# Side-chain swaps in a minibinder for an anti-sigma factor antagonist

The surface this binder covers is mostly helical, a patch of leucines, valines and threonines with a few charged residues among them. It belongs to an anti-sigma factor antagonist from an Acidimicrobiia bacterium, and the binder is a 65-residue miniprotein with three helices.

Target sequence: MDLGLTEREIDGVPVVVVAGEVDLTTAPRLREALVRHVTAARPSVVADLGAVQFLDSTGLGVLVAVLKRCRTFGGGLHLVVTQPRVRQVFEVTGLTTVLPLHADAGAAAVAAATNWPEAGNGVG

Starting binder: SPEEDFKEFLRYLKEPMRKIIENRNLDAGIRRLLRELLEILEGLDEDDDEELEEIIERLRRRRRR

Predicted starting complex, target first:
């Protein structure tokens, strides 16, 4: 069960760095790691999937469930996806329409901060 | 309402997926991915967030066959 989760913050935006594989066994840990950062004051989160080689339907389902949580507070879930094969999974499923893909965590954090109530200039 | 907005959002996602699955030339692995994802999304549409693990476990049982 090789799932690595590292938490960091970029300009006030929570970032969860994911390594390994997301499958039925590991998906609950990924969900909890993302959802715990989503609040009314910080309604968006970044999932950095740059080190993820594989996502199955359970991993994709977790991401949609986290997005649902974010949208409850008016935020969104932003993804870092650098590997073409992983990007293709999001494109084939159509999830790119609602889960923005970014080339790096800095770009993802900037985008995530754009929609929250106190515009990301460090307040809070 | 946010729940009604999310239900409409899920329908927007699911409709294209259903059309893609009908493509007879679709790779079998991709078709299975979309079917399983659709089942998960159907469960989320029912406002049972605590049900995600149950949906995943039901899919796990099918994979063991």
């Amino acid at each position: 069960m090789d799932l690595g989760l590292t938490e960091r913050e970029i300009d006030g935006v929570p970032v969860v760095v994911v390594a390994g594989e997301v499958d039925l066994t590991t998906a609950p840990r990924l969900r909890e790691a993302l959802v715990r950062h989503v609040t009314a004051a910080r309604p968006s989160v970044v999932a950095d999937l740059g080190a993820v080689q594989f996502l199955d339907s359970t991993g994709l389902g977790v991401l949609v469930a986290v997005l649902k949580r974010c949208r409850t507070f008016g935020g969104g879930l932003h993804l870092v996806v650098t590997q073409p094969r992983v990007r293709q999974v999001f494109e084939v499923t159509g999830l790119t329409t609602v889960l923005p893909l970014h080339a790096d965590a800095g770009a993802a954090a900037v985008a995530a901060a754009t929609n929250w109530p106190e515009a990301g200039n460090g307040v809070g | 309402s946010p729940e009604e907005d999310f239900k409409e959002f899920l329908r927007y996602l699911k409709e294209p997926m259903r059309k893609i699955i009908e493509n007879r030339n679709l790779d079998a692995g991709i078709r299975r991915l979309l079917r399983e994802l659709l089942e998960i999304l159907e469960g989320l549409d029912e406002d049972d967030d605590e049900e995600l693990e149950e949906i995943i476990e039901r899919l796990r049982r099918r994979r063991r066959r």

Nothing here is tested at the bench: all structures and binding effects are computed. Each mutant is compared with the parent sequence, meaning the best design up to that point.

## R11A

Problem: What happens when an arginine in the binder's first helix shrinks to alanine?

Solution: R11A is predicted to be neutral. Neither side chain keeps a steady contact with the target, so the interface has little to lose. The parent sequence keeps R11.

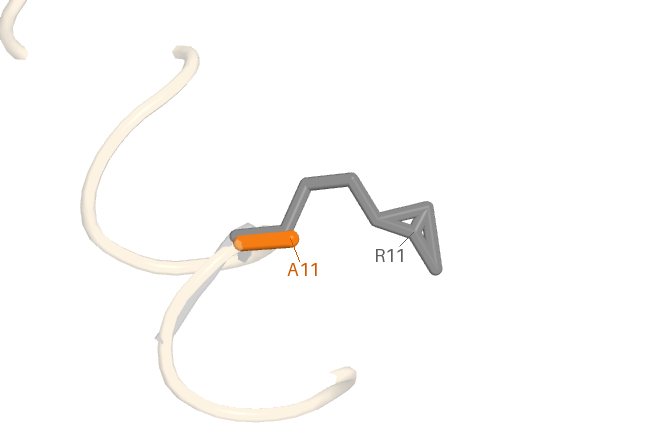
R11A, with no target residue near enough to draw; in the close-ups, the old side chain is gray, the new one orange and the target's residues blue. Here and below, any dashes link polar atoms that lie close in one sampled model; only those that persist from model to model count as bonds in the text.

## I30T

Problem: How does a smaller, more polar residue fare at position 30, in helix 2?

Solution: Predicted affinity is about the same with I30T. Isoleucine and threonine both just graze the target's V92, probably too lightly for their difference to matter. I30 stays.

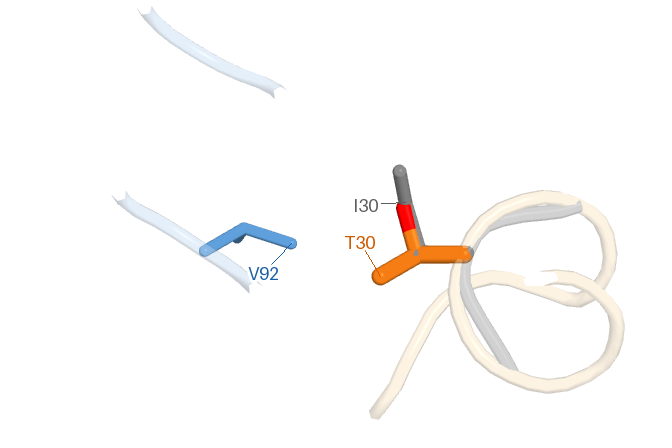
I30T beside the target's V92.

## Y12Q+L33N

Problem: What do two amide side chains do, one in helix 1 and one in helix 2?

Solution: Y12Q+L33N is computed to be unfavorable, and is dropped. Position 12 has no lasting target contact either way. The binder's L33 lies against the target's D56, S57 and L60, whereas the shorter, polar asparagine only brushes S57. That lost packing is a plausible cause, though the two swaps are not tried separately.

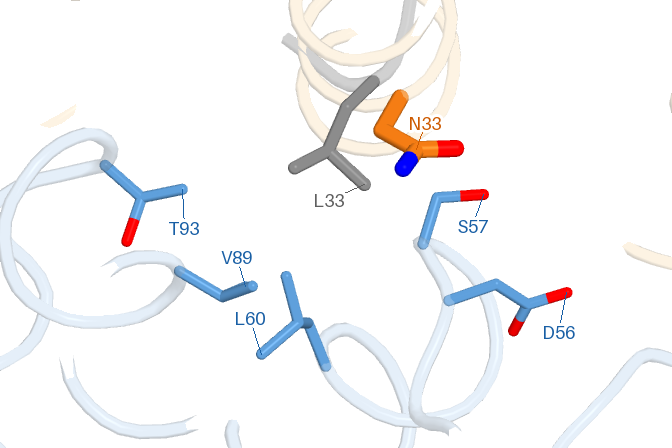
L33N with target residues D56, S57, L60, V89 and T93.

## L41Y

Problem: What is the effect of tyrosine in place of leucine 41, in helix 2?

Solution: With L41Y the binder is far less likely to bind, by the model. Leucine rests on the target's V64, a simple hydrophobic pairing. The mutant cannot be placed on the target with confidence, so its contacts are unknown, but a bulky ring with a polar tip may not fit here. L41 remains.

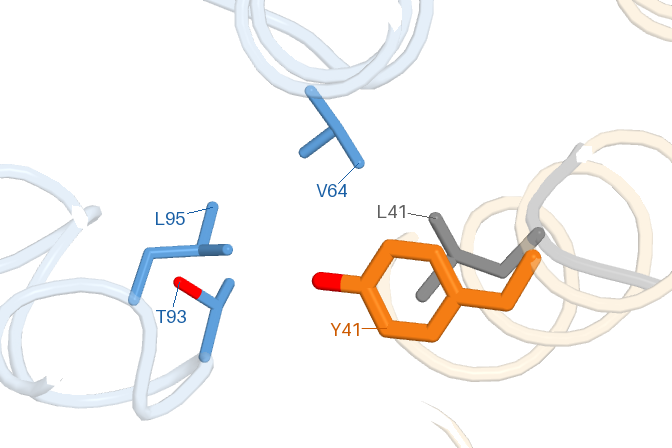
L41Y with the target's V64, T93 and L95.

## L34Q

Problem: How does glutamine compare with leucine at position 34 of helix 2?

Solution: Predicted affinity decreases with L34Q. Glutamine keeps leucine's contact with the target's T93 and adds a hydrogen bond to the backbone of V92, while the binder's F9 loses touch with the target's R71. An amide must shed water to enter an interface, and one hydrogen bond may not repay that cost. The swap is discarded.

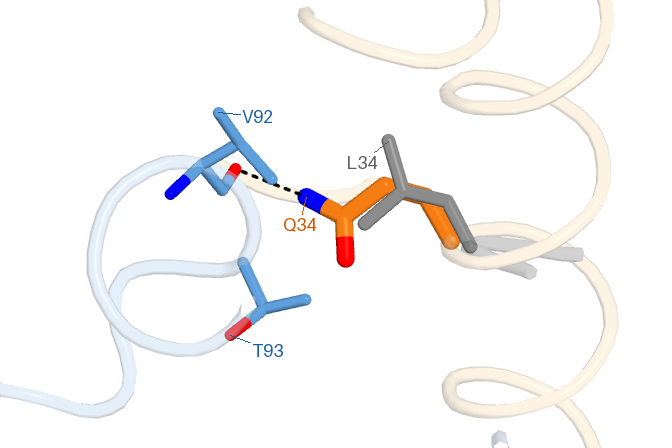
L34Q next to target residues V92 and T93.

## I20K+I56F

Problem: What comes of a lysine in helix 1 together with a phenylalanine in helix 3?

Solution: I20K+I56F is predicted to be beneficial, and becomes the parent sequence. Where I20 only skims the target's V92, the long, flexible lysine hydrogen-bonds to that residue's backbone. F56 keeps isoleucine's contacts with the target's L24 and T58 and extends to A27 and V62, so its ring covers more nonpolar surface. Either swap, or both, could account for the gain.

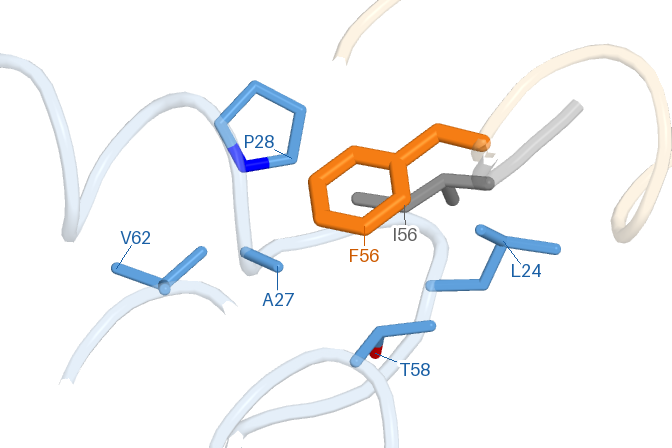
I56F among the target's L24, A27, P28, T58 and V62.

## F9Y+L34P

Problem: How does the binder respond to an extra hydroxyl in helix 1 and a proline in helix 2?

Solution: Predicted affinity decreases sharply with F9Y+L34P, so neither swap is kept. F9 touches the target's L67 and V98, while tyrosine trades L67 for R71. P34 has only glancing contact with V92 and T93, in place of leucine's firmer hold on T93.

The binder's K20, L33 and L37 gain contacts with the target's V92, V89 and L95, respectively, without rescuing the design. Proline is a natural suspect because it cannot donate a helix's backbone hydrogen bond, but tyrosine may share the blame.

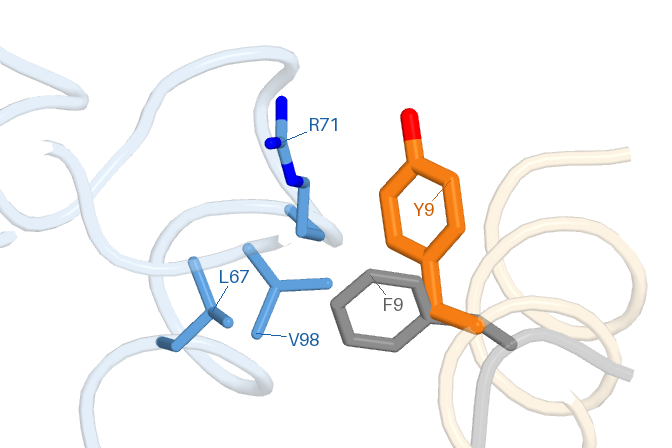
F9Y with the target's L67, R71 and V98.

## L13Y+I40A

Problem: What if position 13 in helix 1 grows while position 40 in helix 2 shrinks?

Solution: L13Y+I40A is computed to be strongly unfavorable. L13 meets the target's L95 and V98. Tyrosine instead lies along T93, G94 and L95 and hydrogen-bonds to the T93 backbone, and the binder's F9 loses the target's L67.

Alanine, meanwhile, gives up all of I40's contacts with the target's S57, T58 and G61. A gap there, a poorly fitting tyrosine or both could explain the result. The parent sequence stands.

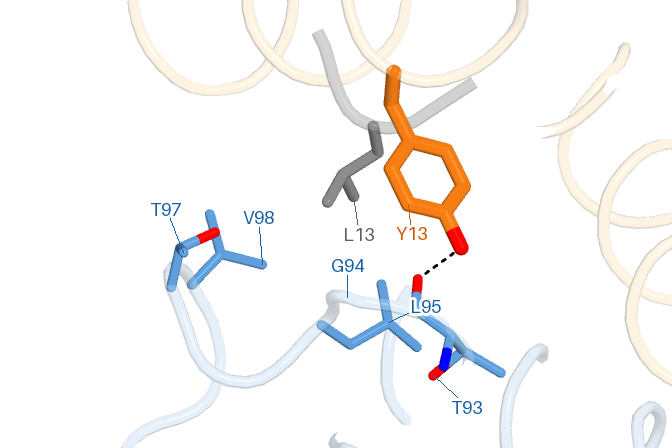
L13Y with target residues T93, G94, L95, T97 and V98.

## L37F

Problem: What does an aromatic ring do at position 37, midway along helix 2?

Solution: L37F leaves predicted affinity essentially unchanged. Phenylalanine retains leucine's contacts with the target's L60 and T93 and adds V64 and L95. The binder's F6 and L34 also pick up contacts, but its L13, I40 and L44 lose the target's V98, G61 and A65, respectively. The gains and losses seem to cancel, and L37 stays.

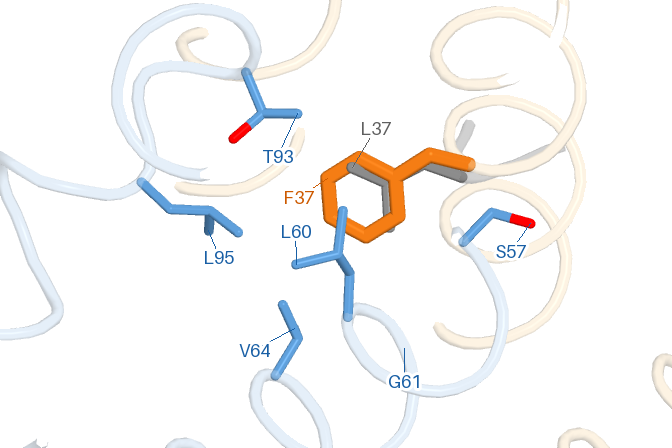
L37F amid the target's S57, L60, G61, V64, T93 and L95.

## L59I

Problem: Does it matter whether position 59, in helix 3, is leucine or its isomer?

Solution: With L59I the binder is more likely to bind, by the model, and the swap is carried forward. Leucine sits against the target's L24, while isoleucine, which branches closer to the backbone, touches L24 and T58 only lightly. These contacts do not explain the improvement.

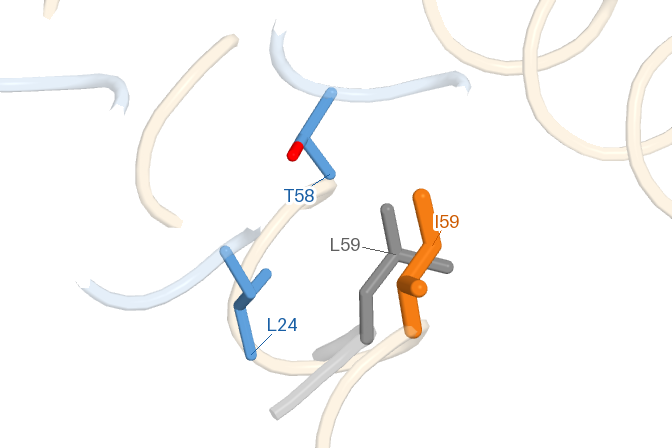
L59I near the target's L24 and T58.

## L37F

Problem: How does phenylalanine 37 fare in a parent sequence that now contains I59?

Solution: Once more, L37F is predicted to be neutral. The ring again adds the target's V64 and L95 to L60 and T93. This time the binder's L33 loses the target's L60, I40 loses G61, and L44 loses a backbone hydrogen bond to K68. The extra bulk appears to come at its neighbors' expense, and is not adopted.

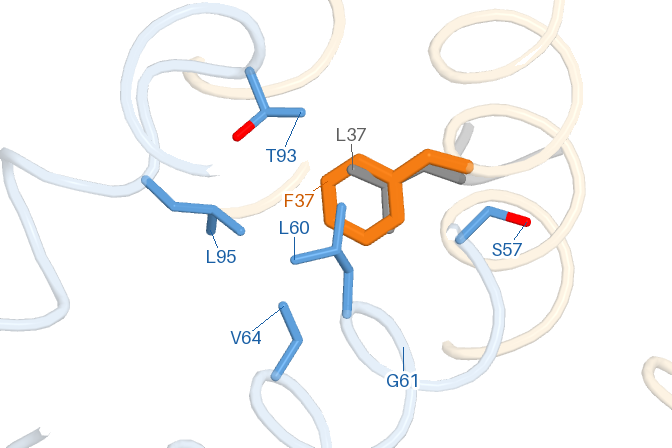
L37F with the target's S57, L60, G61, V64, T93 and L95.

## G29R

Problem: What happens when glycine 29, in helix 2, becomes arginine?

Solution: The model sees no real change in binding with G29R. Arginine generally suits a helix better than glycine does, but neither residue holds a contact with the target here. G29 is retained.

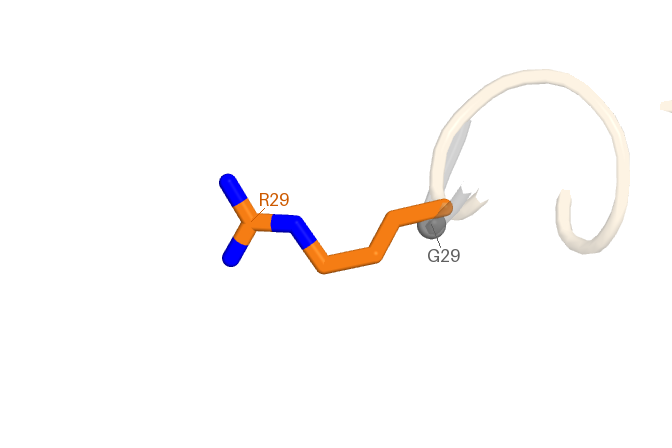
G29R, with no target residue close enough to show.

## L37V+I40L

Problem: What follows from two conservative hydrophobic swaps a turn apart in helix 2?

Solution: L37V+I40L is predicted to be deleterious, and is set aside. The shorter V37 keeps the target's L60 and gains S57 but no longer reaches T93. L40 keeps S57 and G61 but loses I40's contact with T58.

The binder's E36 now presses on the target's S57, while L33 comes away from D56 and L60. Side-chain shape seems to matter along this helix, though neither swap can be singled out.

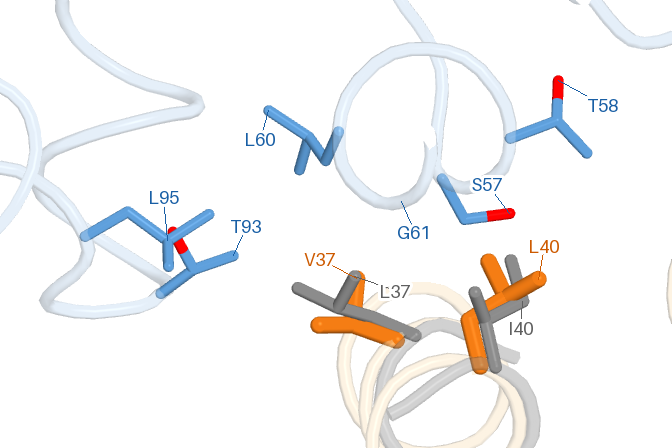
L37V+I40L with target residues S57, T58, L60, G61, T93 and L95.

## F9M

Problem: How does methionine compare with the ring at position 9 of helix 1?

Solution: Predicted affinity increases with F9M, which joins the parent sequence. In the preceding design, F9 contacts the target's L67, R71 and V98. Methionine keeps the two hydrophobic partners and lets go of R71. Its flexible, nonpolar chain may settle against L67 and V98 more easily than a rigid ring can.

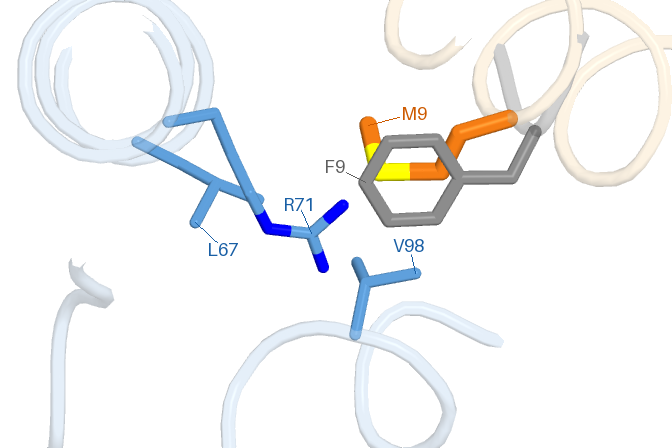
F9M beside the target's L67, R71 and V98.

## K7A

Problem: What is the effect of removing the positive charge at position 7, in helix 1?

Solution: K7A is computed to be neither favorable nor unfavorable. Lysine has no stable partner on the target, and alanine finds none either. The parent sequence keeps K7.

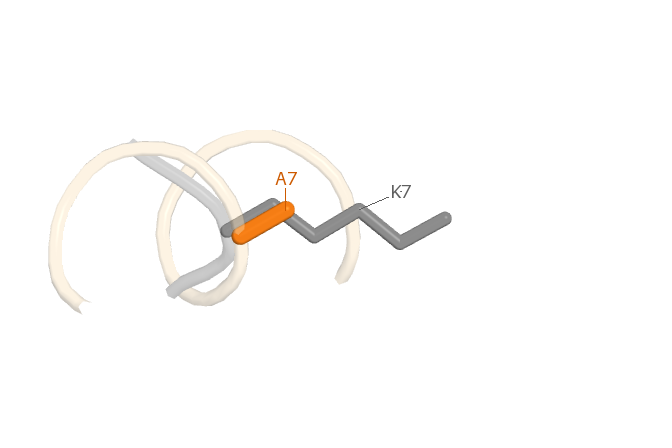
K7A, with no target residue in drawing range.

## I30T

Problem: How does threonine 30 fare now that K20, F56, I59 and M9 are in place?

Solution: I30T again makes little difference to predicted affinity. I30 now sits more fully against the target's V92, and so does threonine. Their similar branched shapes may be all this contact requires. I30 is left in place.

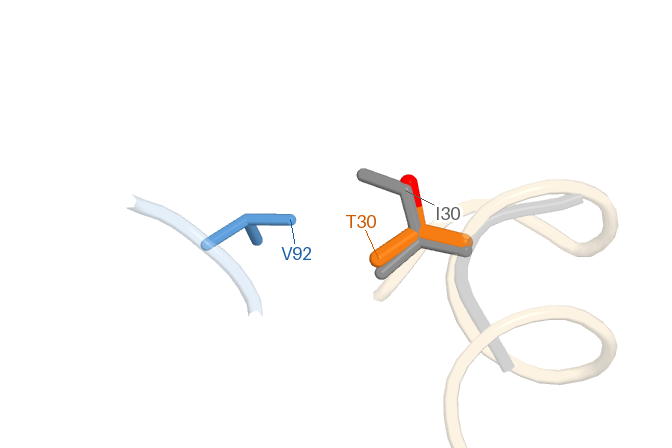
I30T and the target's V92.

## G29R

Problem: Does arginine 29 behave differently in the parent sequence that carries M9?

Solution: G29R is still predicted to be neutral. Like glycine, arginine forms no persistent target contact, so its charge apparently goes unused. The swap is not taken up.

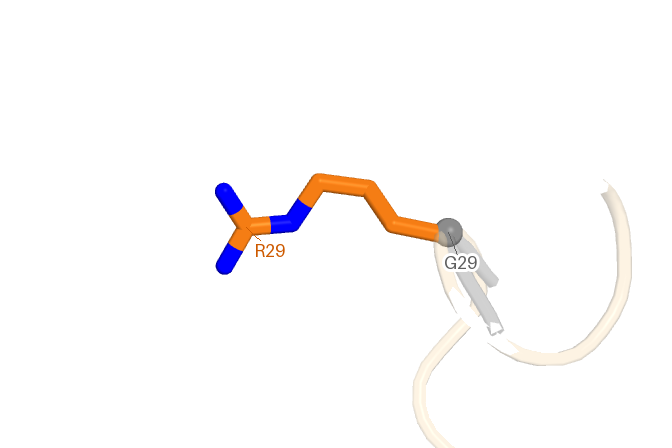
G29R, without any target residue near enough to appear.

## L13V

Problem: What happens when leucine 13, in helix 1, is shortened to valine?

Solution: With L13V the binder is about as likely to bind as before, by the model. Valine keeps the target's V98 but loses L95, while the binder's F6 gains a contact with L67 that may compensate. L13 stays.

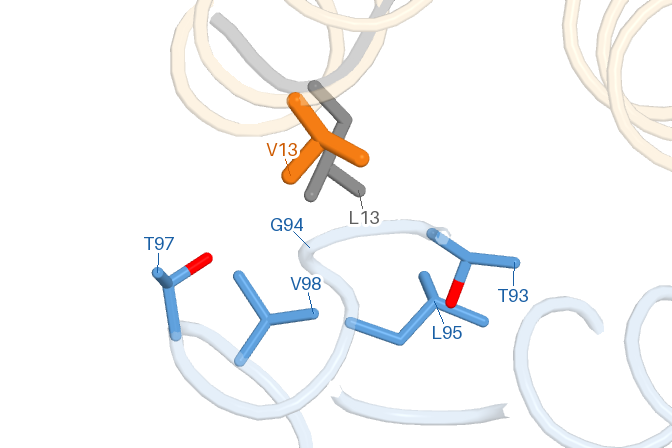
L13V with the target's T93, G94, L95, T97 and V98.

## The final design and what the target wants

The best design carries F9M+I20K+I56F+L59I. Its interface is modelled with confidence, and it is predicted to be far more likely to bind than the starting binder.

Final binder: SPEEDFKEMLRYLKEPMRKKIENRNLDAGIRRLLRELLEILEGLDEDDDEELEEIFERIRRRRRR

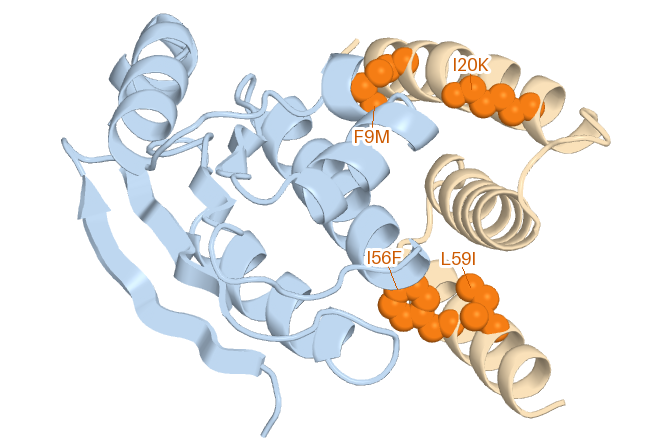
The final complex, with the target pale blue, the binder pale orange and the side chains that differ from the start as orange spheres.

The predictions favor a hydrophobic stripe along binder helix 2. L33, L34, L37, I40, L41 and L44 cover the target from D56 to A65, along with T93. Leucine does better than glutamine at 34 and far better than tyrosine at 41, while 37 accepts phenylalanine without gain.

On helix 1, the model prefers flexible methionine at 9, against the target's L67 and V98, and accepts leucine or valine at 13. On helix 3 it prefers isoleucine at 59, for unclear reasons. It also favors the combination of a ring at binder position 56, over the target's L24, T58 and V62, and a lysine at 20 reaching the V92 backbone.

Polar contacts complete the modelled interface, though none is probed by a swap: the binder's E36 hydrogen-bonds to the target's S57, and its D49 and R63 form salt bridges with the target's K68 and D56. Binder positions 7, 11, 29 and 30 tolerate the swaps tried.

The predictions argue against polar or bulky polar residues in the helix 2 stripe. With less certainty, since these come from paired swaps, they also argue against proline at 34 and against shortening 37 or 40. An added contact or hydrogen bond is not enough by itself; the model seems to favor side chains that fit while leaving their neighbors' packing intact.